The target is a GNAT family N-acetyltransferase from Pseudomonas.

Target sequence: MTPFRIRDLENTDVEALLAFEIHNREWFESHIDARDPAFYSGTGVTDHIESYLADFAAGAWHPFVIEDSNGRIVGRANLKSIHSPHGCAEVGYRIDQRVCGQGLATQALQHLIEAARVRWELTQLVAYVYERNVGSRKVLERCGFVPDALSGSEEIEGGGRFVLSI

Starting minibinder sequence: RYRVRLYRLDDDDLRDFRLIRYRRPYFVSYDQRGREVRSVFEGIFRDERGYYQLLRIFIDERGRLYYRARPYNRFD

The two are predicted to dock like this:
């Protein structure tokens, strides 16, 4: 676990992020929403990073990347739709298939929880996870998220809403 | 400080989108000229191709409405 580093997304990450997303595209599409195909290009990733960093500067997002000891991007983690007045945000992460099963998803989610509490002073986190994404549901539960059984299924068809009070 | 491209809101821009959820945002942004605009709406929409879009609507000091839309990915 100690060979991985979690840091803020940077505008110089275009090539490394594109490589990560292309390599894992089929793996991610098996359990997370597919990206627009136009994303998988230098231009598409550049626009994506600029949008995320603009939202970070506005206090609406906090995007992280996870690097291995060689500086390759092997994961992502995001605080999303940060709403400071209500003290809430949404979470998400994705981990390179080849390094799954090493506790990195748990480490990524713990990093998001700490950032939410310390930097953003939030009191609630939400995740929307497909039922078929069993691995992430287990990670969420290990970190204290509970199913919100009364949420409308209309927010995520074939999945559920999970909530953590922090 | 990041500046974003904003567009005047046109009802036709949202004609074929299906609203999934919305909330009242609470932050400001800056347009390409550095002018401050206030966010007044944030919504997640599913477009006609089945992809999700994050739409924000902004208002300037004169009451004019603008928007920005970008791809949205759940559990990203």
């Amino acid at each position: 676990m100690t060979p991985f580093r979690i840091r803020d997304l940077e505008n110089t990450d275009v090539e490394a992020l594109l490589a990560f997303e292309i390599h894992n595209r089929e793996w991610f599409e098996s359990h997370i929403d597919a990206r627009d195909p136009a994303f998988y290009s230098g231009t598409g990733v550049t626009d994506h990073i600029e949008s995320y960093l603009a939202d970070f500067a506005a206090g609406a997002w906090h995007p992280f990347v996870i690097e291995d000891s060689n500086g390759r991007i092997v994961g992502r983690a995001n605080l999303k739709s940060i709403h400071s007045p209500h003290g809430c945000a949404e979470v998400g992460y994705r981990i390179d298939q080849r390094v799954c099963g090493q506790g990195l998803a748990t480490q990524a989610l713990q990093h998001l929880i700490e950032a939410a509490r310390v930097r953003w002073e939030l009191t609630q986190l939400v995740a929307y996870v497909y039922e078929r994404n069993v691995g992430s549901r287990k990670v969420l539960e290990r970190c204290g998220f509970v199913p919100d059984a009364l949420s409308g299924s209309e927010e995520i068809e074939g999945g559920g809403r999970f909530v953590l009070s922090i | 400080r990041y500046r974003v491209r904003l567009y005047r809101l046109d009802d036709d821009d949202l004609r074929d989108f299906r609203l999934i959820r919305y909330r009242r945002p609470y932050f400001v942004s800056y347009d390409q000229r550095g002018r401050e605009v206030r966010s007044v709406f944030e919504g997640i929409f599913r477009d006609e191709r089945g992809y999700y879009q994050l739409l924000r609507i902004f208002i300037d000091e004169r009451g004019r409405l603008y928007y920005r839309a970008r791809p949205y990915n759940r559990f990203d």

All structures and outcomes here are computational predictions, and none was confirmed by experiment.

The first design changed the binder's R to M at position 70 and Y to E at position 72. R70, on the fifth strand, had rested against target Y52 and formed a salt bridge with target D55. Y72, in the following loop, had touched the target's W61 and K80 and hydrogen bonded to its E90. The pair was predicted to diminish binding sharply. No reliable bound arrangement emerged, perhaps because a salt bridge was removed just as a negative charge arrived near the acidic E90.

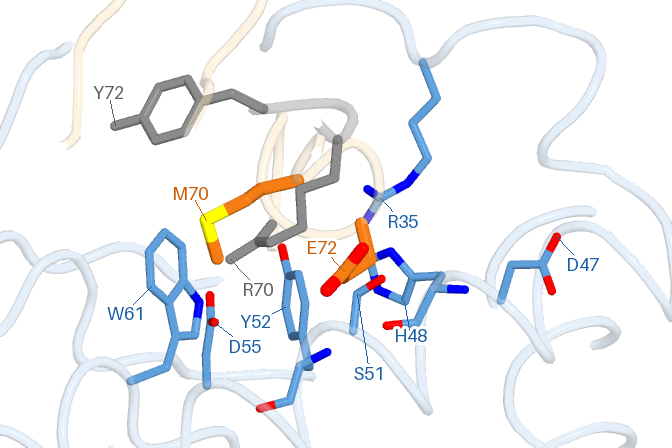
R to M at position 70 and Y to E at position 72, overlaid on the earlier pose, with old side chains gray, new ones orange and target residues including Y52, D55 and W61 blue. Only one of the repeated predictions is pictured each time, with dashes for its possible hydrogen bonds; the text counts only contacts that most of the models share.

Next came F to L at both positions 27 and 75. F27, on the second strand, had touched target A60, while F75, in the tail, had nestled among target residues including I32, G92, Y93, V129 and S136. This was a poorer predicted binder. L27 shifted to target A58, and L75 kept only I32 and V129, suggesting that leucine was too small to fill that pocket.

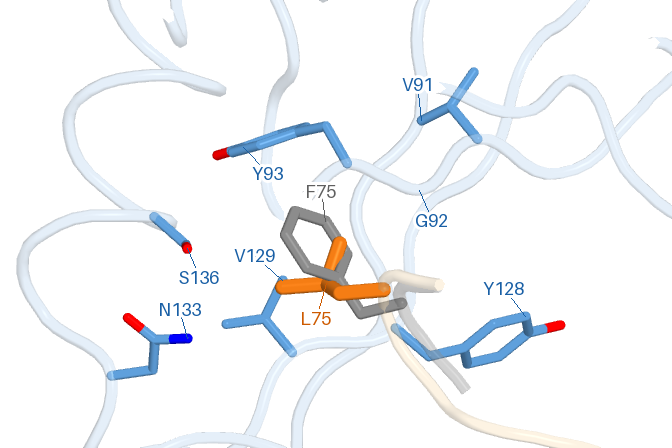
F to L at position 75, with target G92, Y93, V129 and S136.

On the fourth strand, Y to N at position 51 was paired with L to M at position 54. Y51 had lain along target R35, D36 and P37, and L54 against target W61. Predicted binding hardly moved, so the starting sequence remained the working design. M54 still covered W61, as another hydrophobic side chain might, while N51 made no lasting contact. The tyrosine's packing appeared dispensable here.

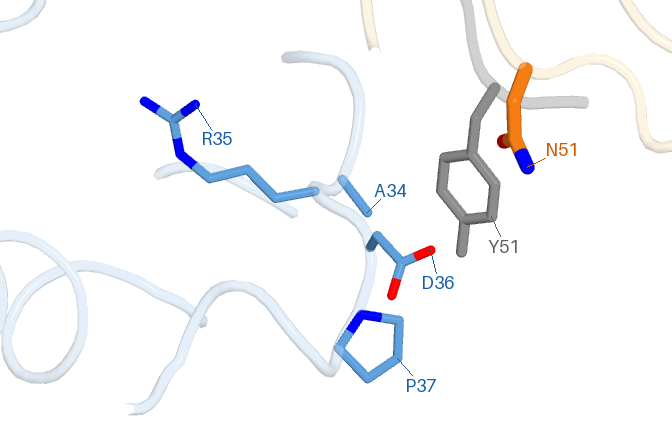
Y to N at position 51, beside target R35, D36 and P37.

Another design combined F to P at position 41 with R to A at position 70. F41, on the third strand, had no regular partner on the target, whereas R70 had engaged target Y52 and D55. The result was predicted to bind far more weakly, and it could not be placed on the target with confidence. Proline may have disrupted the strand, and alanine offered nothing to replace arginine's polar contact.

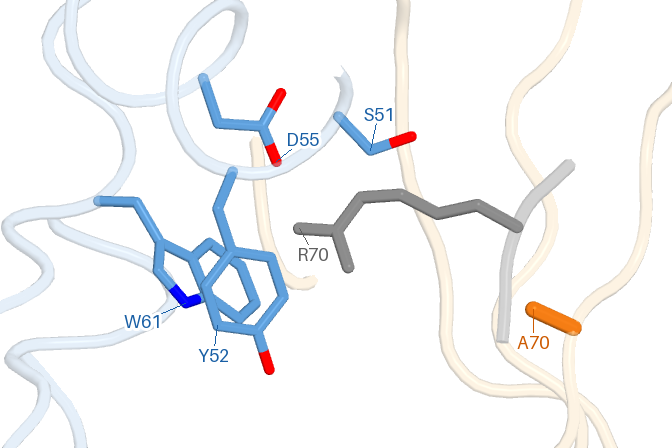
R to A at position 70, overlaid on the earlier pose near target Y52 and D55.

R to K at position 56 and R to H at position 70 altered neighboring strands, where both arginines had formed salt bridges with target D55. Together they were predicted to diminish binding. K56 kept its bridge, and H70 hydrogen bonded to D55 and touched target S51 in place of Y52. Binder Y72 also left target W61, so lost packing may have outweighed the polar contacts that survived.

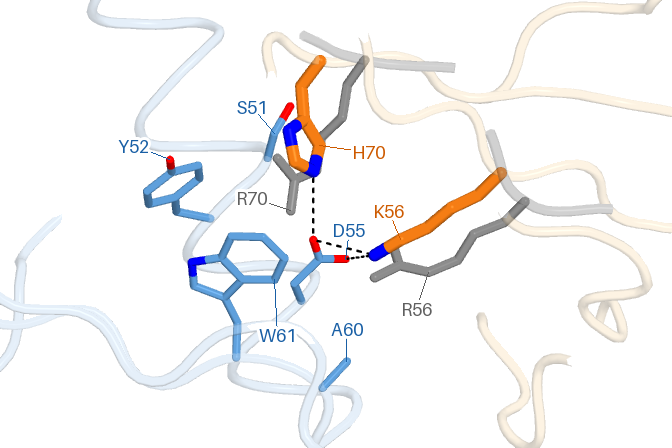
R to K at position 56 and R to H at position 70, around target S51, Y52 and D55.

I to L at position 20 came with R to D at position 49. I20, on the first strand, had touched target E155, and the loop residue R49 had paired with target D36. Predicted binding was essentially unchanged, and neither mutation was kept. L20 only grazed target S153 and E154, and D49 found no partner. Tolerance of a charge reversal suggested that the bridge to D36 contributed little, though new contacts elsewhere may have compensated.

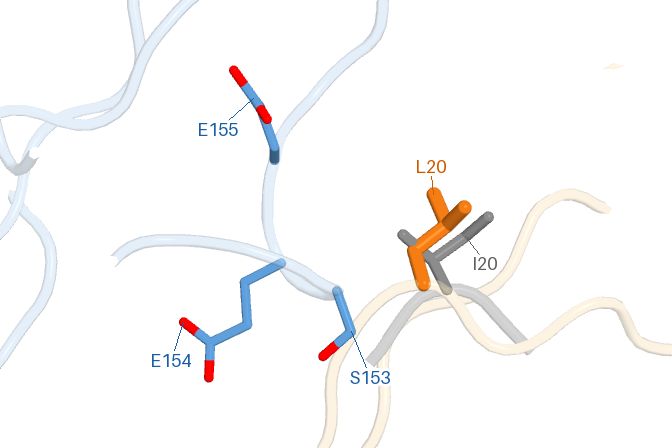
I to L at position 20, near target S153, E154 and E155.

The next mutations were P to A at position 25, a loop site with no stable target contact, and R to Q at position 70, where arginine had met target Y52 and D55. This design was predicted to bind more tightly and became the working design. Q70 hydrogen bonded to D55, while A25 still lacked a partner. Elsewhere, binder R23 reached target H83, and binder N73 bonded to target Y52. A compact polar residue at 70 or a freer loop may have improved the fit, but their effects could not be separated.

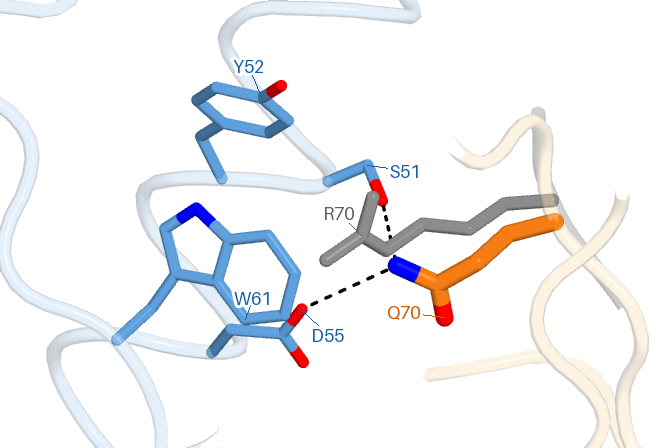
R to Q at position 70, with target S51, Y52, D55 and W61.

From there, R to P at position 23 was tried with Q to R at position 70. R23, on the first strand, had leaned on target H83, and Q70 had bonded to target D55. The combination made a poorer predicted binder. R70 recovered its original contacts, but P23 had no steady ones, and binder N73 lost its bond to target Y52. Either the proline in the strand or the returning arginine could have been responsible.

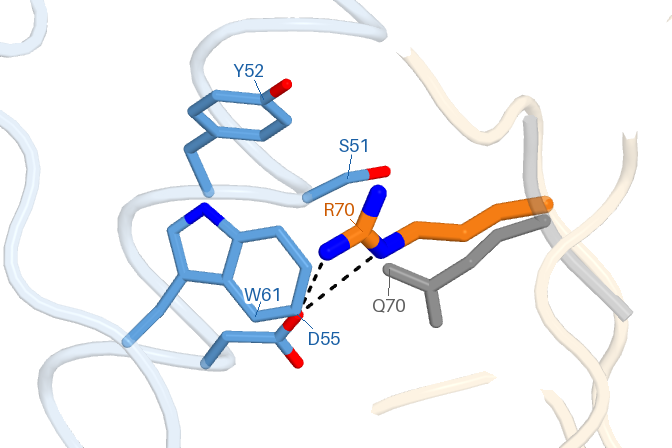
Q to R at position 70, beside target Y52 and D55.

Then came E to A at position 42 and D to E at position 76. E42, on the third strand, had hydrogen bonded to target S81. The terminal D76 had formed salt bridges with the target's R35, R76 and R94 and hydrogen bonds with its Y52, N78 and Y93. These mutations were predicted to diminish binding greatly. A42 lost S81, and E76 gave up the R94 bridge and the Y93 backbone bond. The basic pocket may be sensitive to side chain length, although the loss at 42 could matter as much.

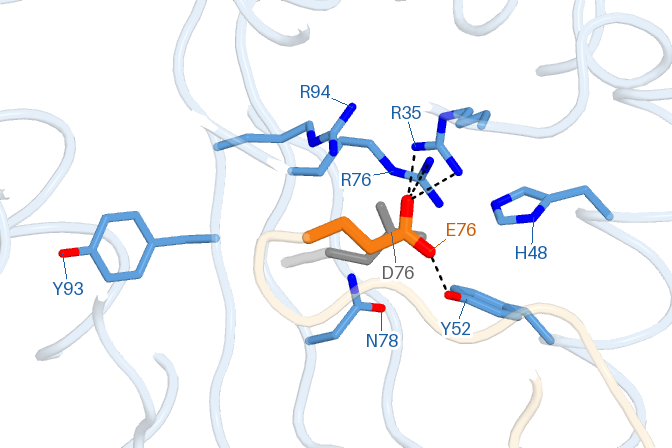
D to E at position 76, among target R35, R76, Y93 and R94.

E to L at position 42 and R to L at position 56 replaced a hydrogen bond partner of target S81 and a salt bridge partner of target D55. The design was predicted to bind much more weakly. Each leucine merely brushed the old partner, which suggested that hydrophobic side chains were a poor match for one or both of these polar sites.

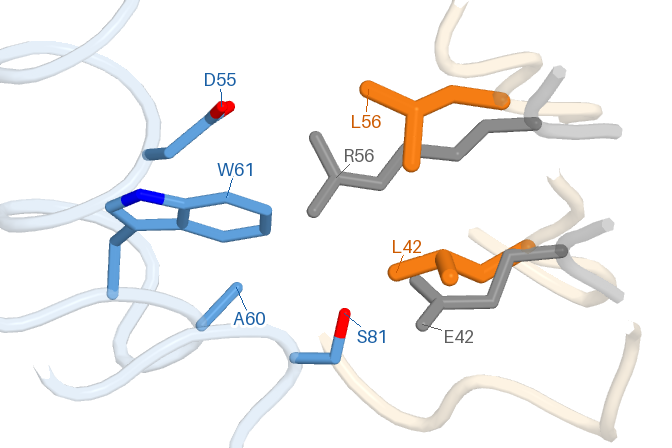
E to L at position 42 and R to L at position 56, with target S81 and D55.

Where the first strand runs into a loop, R to P at position 24 accompanied Y to D at position 26. The backbone of R24 had bonded to target H83, and Y26 had rested on target H83 and P85. The pair was predicted to boost binding and joined the working design. P24 only skimmed target H83 and H86, while D26 retained P85. These sparser local contacts did not explain the gain. Proline may have favored a useful turn, as new packing appeared farther away, including binder I20 against target I156.

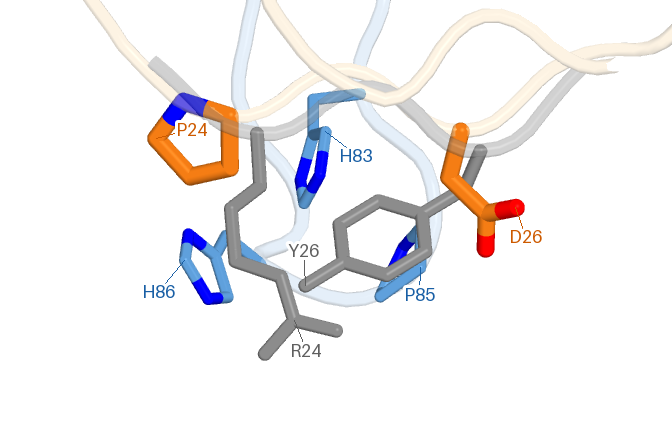
R to P at position 24 and Y to D at position 26, near target H83, P85 and H86.

The following design carried L to P at position 54 and R to E at position 68. L54 had sat against target W61, and R68, on the fifth strand, had hydrogen bonded to target S51. It was a far poorer predicted binder, with no dependable placement on the target. Proline lacks the backbone hydrogen used in strand pairing, and glutamate may have been repelled by target D55, so either mutation could have hurt.

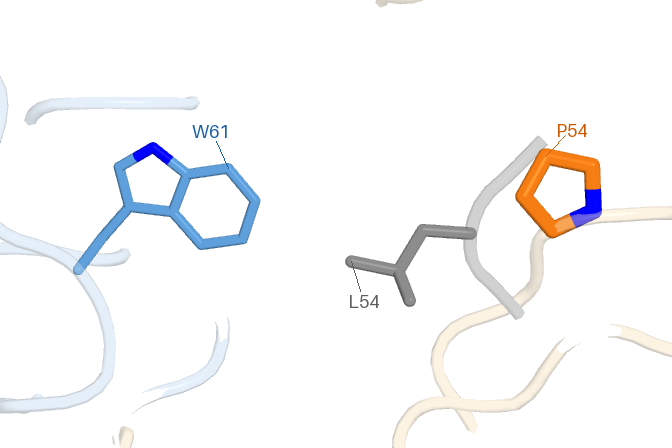
L to P at position 54, overlaid on the earlier pose beside target W61.

E to Q at position 42 was combined with N to W at position 73. E42 had bonded to target S81, and N73, in the tail, had held target K80 through its backbone. Binding was predicted to weaken. W73 preserved that backbone bond and reached target D33, R35, F39 and H48, but Q42 let go of S81, and binder Y51 lost target A34 and R35. The bulky ring may have gained its contacts at its neighbors' expense.

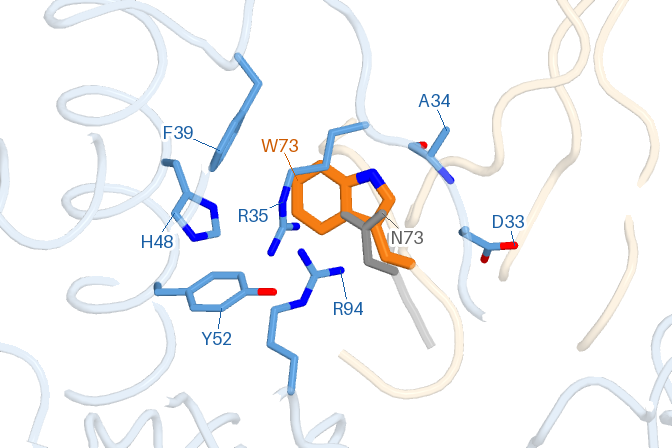
N to W at position 73, among target D33, R35, F39 and H48.

Farther along the tail came R to K at position 74 and F to Y at position 75. R74 had bridged to the target's D33 and touched its Y128, Y130 and I156, while F75 had contacted target I32, V129 and Y130. Predicted binding stayed about level, and the working design stood. K74 bridged to target E155 instead, and Y75 kept the ring's packing while adding hydrogen bonds to target N133 and the Y130 backbone. Preserving the charge and the ring seemed sufficient.

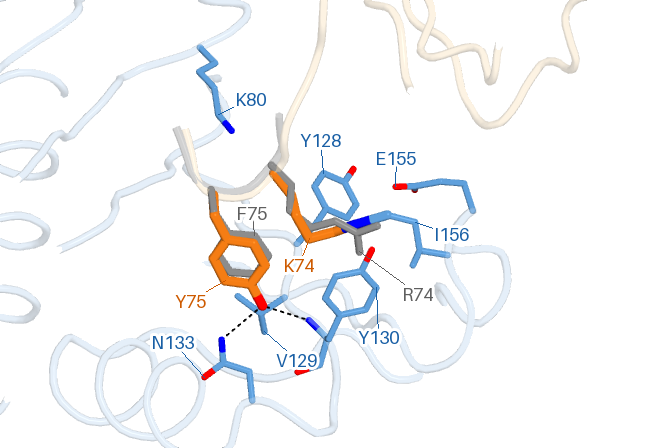
R to K at position 74 and F to Y at position 75, with target Y130, N133 and E155.

Another pairing was R to Q at position 21 and A to E at position 25. R21, on the first strand, had formed a salt bridge with target E90 and contacted target Y128, while A25 had just grazed target H83. This design was predicted to bind far more weakly. Q21 kept its hydrogen bond and packing with Y128 but lost the bridge, and E25 remained peripheral. The missing positive charge was a plausible cause, though an acid beside binder D26 could also have unsettled the loop.

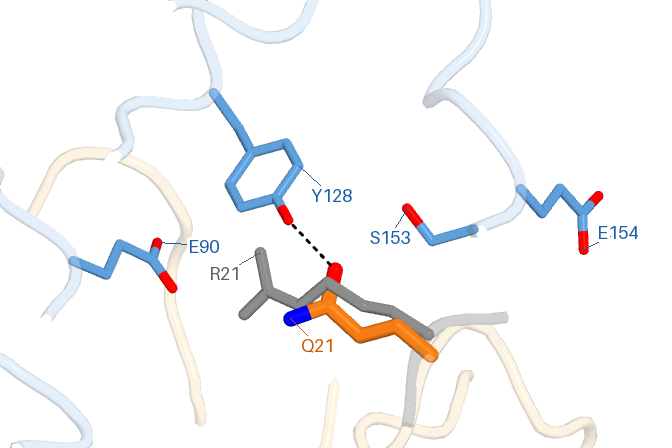
R to Q at position 21, near target E90 and Y128.

A to P at position 25 and D to Y at position 26 restored the starting residues at those sites. A25 had lightly touched target H83, and D26 had lain against target P85. The reversal was predicted to diminish binding steeply. Both replacements kept the same partners, so the contacts offered little explanation. With P24 now present, consecutive prolines may have constrained the turn unfavorably.

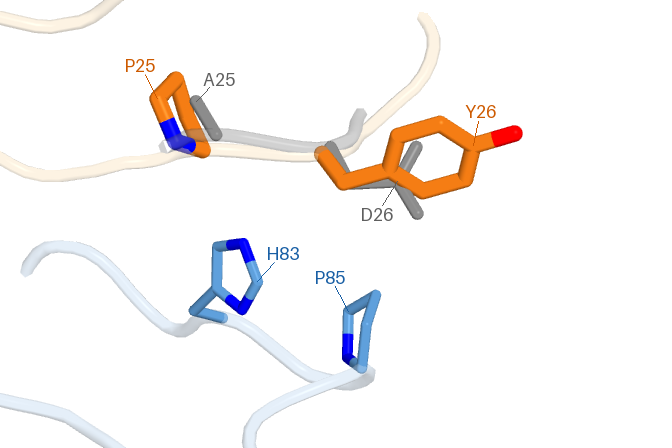
A to P at position 25 and D to Y at position 26, beside target H83 and P85.

I to L at position 20 returned alongside F to M at position 27. In the working design, I20 had touched target I156, and F27 had covered target A58 and A60. The result was a poorer predicted binder. L20 traded its packing for a backbone hydrogen bond to target E155, and M27 touched only A60. A flat ring may cover this alanine patch better, although position 27 was never changed alone.

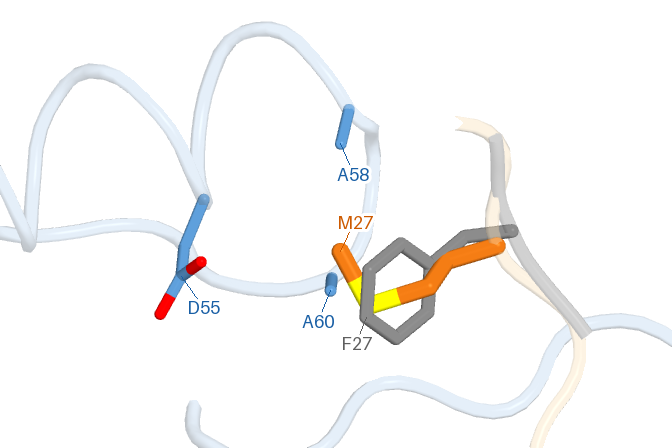
F to M at position 27, with target D55, A58 and A60.

I to L at position 20 was also tested with Y to W at position 72. Both old residues had touched target I156, and Y72 had hydrogen bonded to target E90. There was little change in predicted binding, and the pair was not adopted. L20 and W72 both stayed against I156, though W72 lost E90, suggesting that an aromatic ring could serve here without the hydrogen bond.

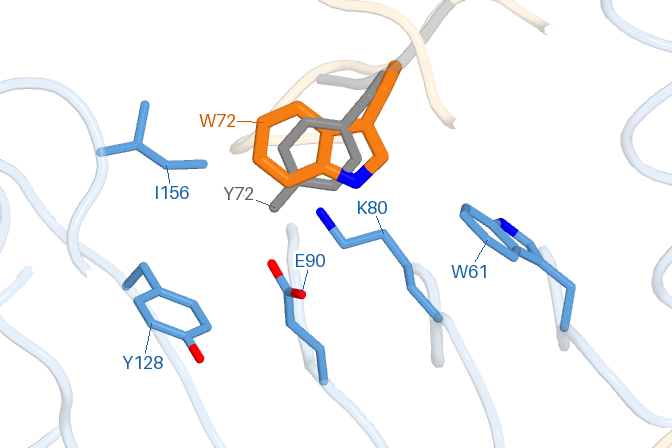
Y to W at position 72, near target W61, K80, E90 and I156.

The best design overall therefore carried R to P at position 24, P to A at position 25, Y to D at position 26 and R to Q at position 70. It was predicted to bind far more tightly than the starting design, with a confidently modelled interface.

Final sequence: RYRVRLYRLDDDDLRDFRLIRYRPADFVSYDQRGREVRSVFEGIFRDERGYYQLLRIFIDERGRLYYRAQPYNRFD

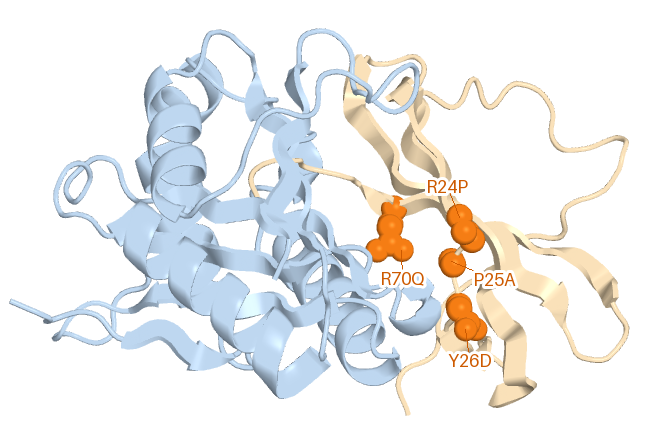
The whole final complex, with the target pale blue, the binder pale orange and side chains that differ from the start shown as orange spheres.

Because mutations came in pairs, the preferences of single positions remain inferences. The predictions favor a binder whose tail carries much of the interface: an aromatic residue at 72 against target I156, a modestly sized residue at 73, a positive charge at 74 near target D33 or E155, a ring at 75 against target I32 and V129, and aspartate at 76 among the target's arginines. Along the strands, they favor arginine at 21 for target E90, phenylalanine at 27 for the alanine patch, glutamate at 42 for target S81 and a hydrophobic residue at 54 for target W61. The target's S51 and D55 were best served by arginines at 56 and 68 with glutamine at 70.

The predictions also favor proline, alanine and aspartate at binder positions 24 to 26, while 49 and 51 appear more forgiving. They argue against proline within the strands at 23, 41 or 54, consecutive prolines in the turn, nonpolar replacements opposite target D55 or S81, and new acids facing target D55 or E90.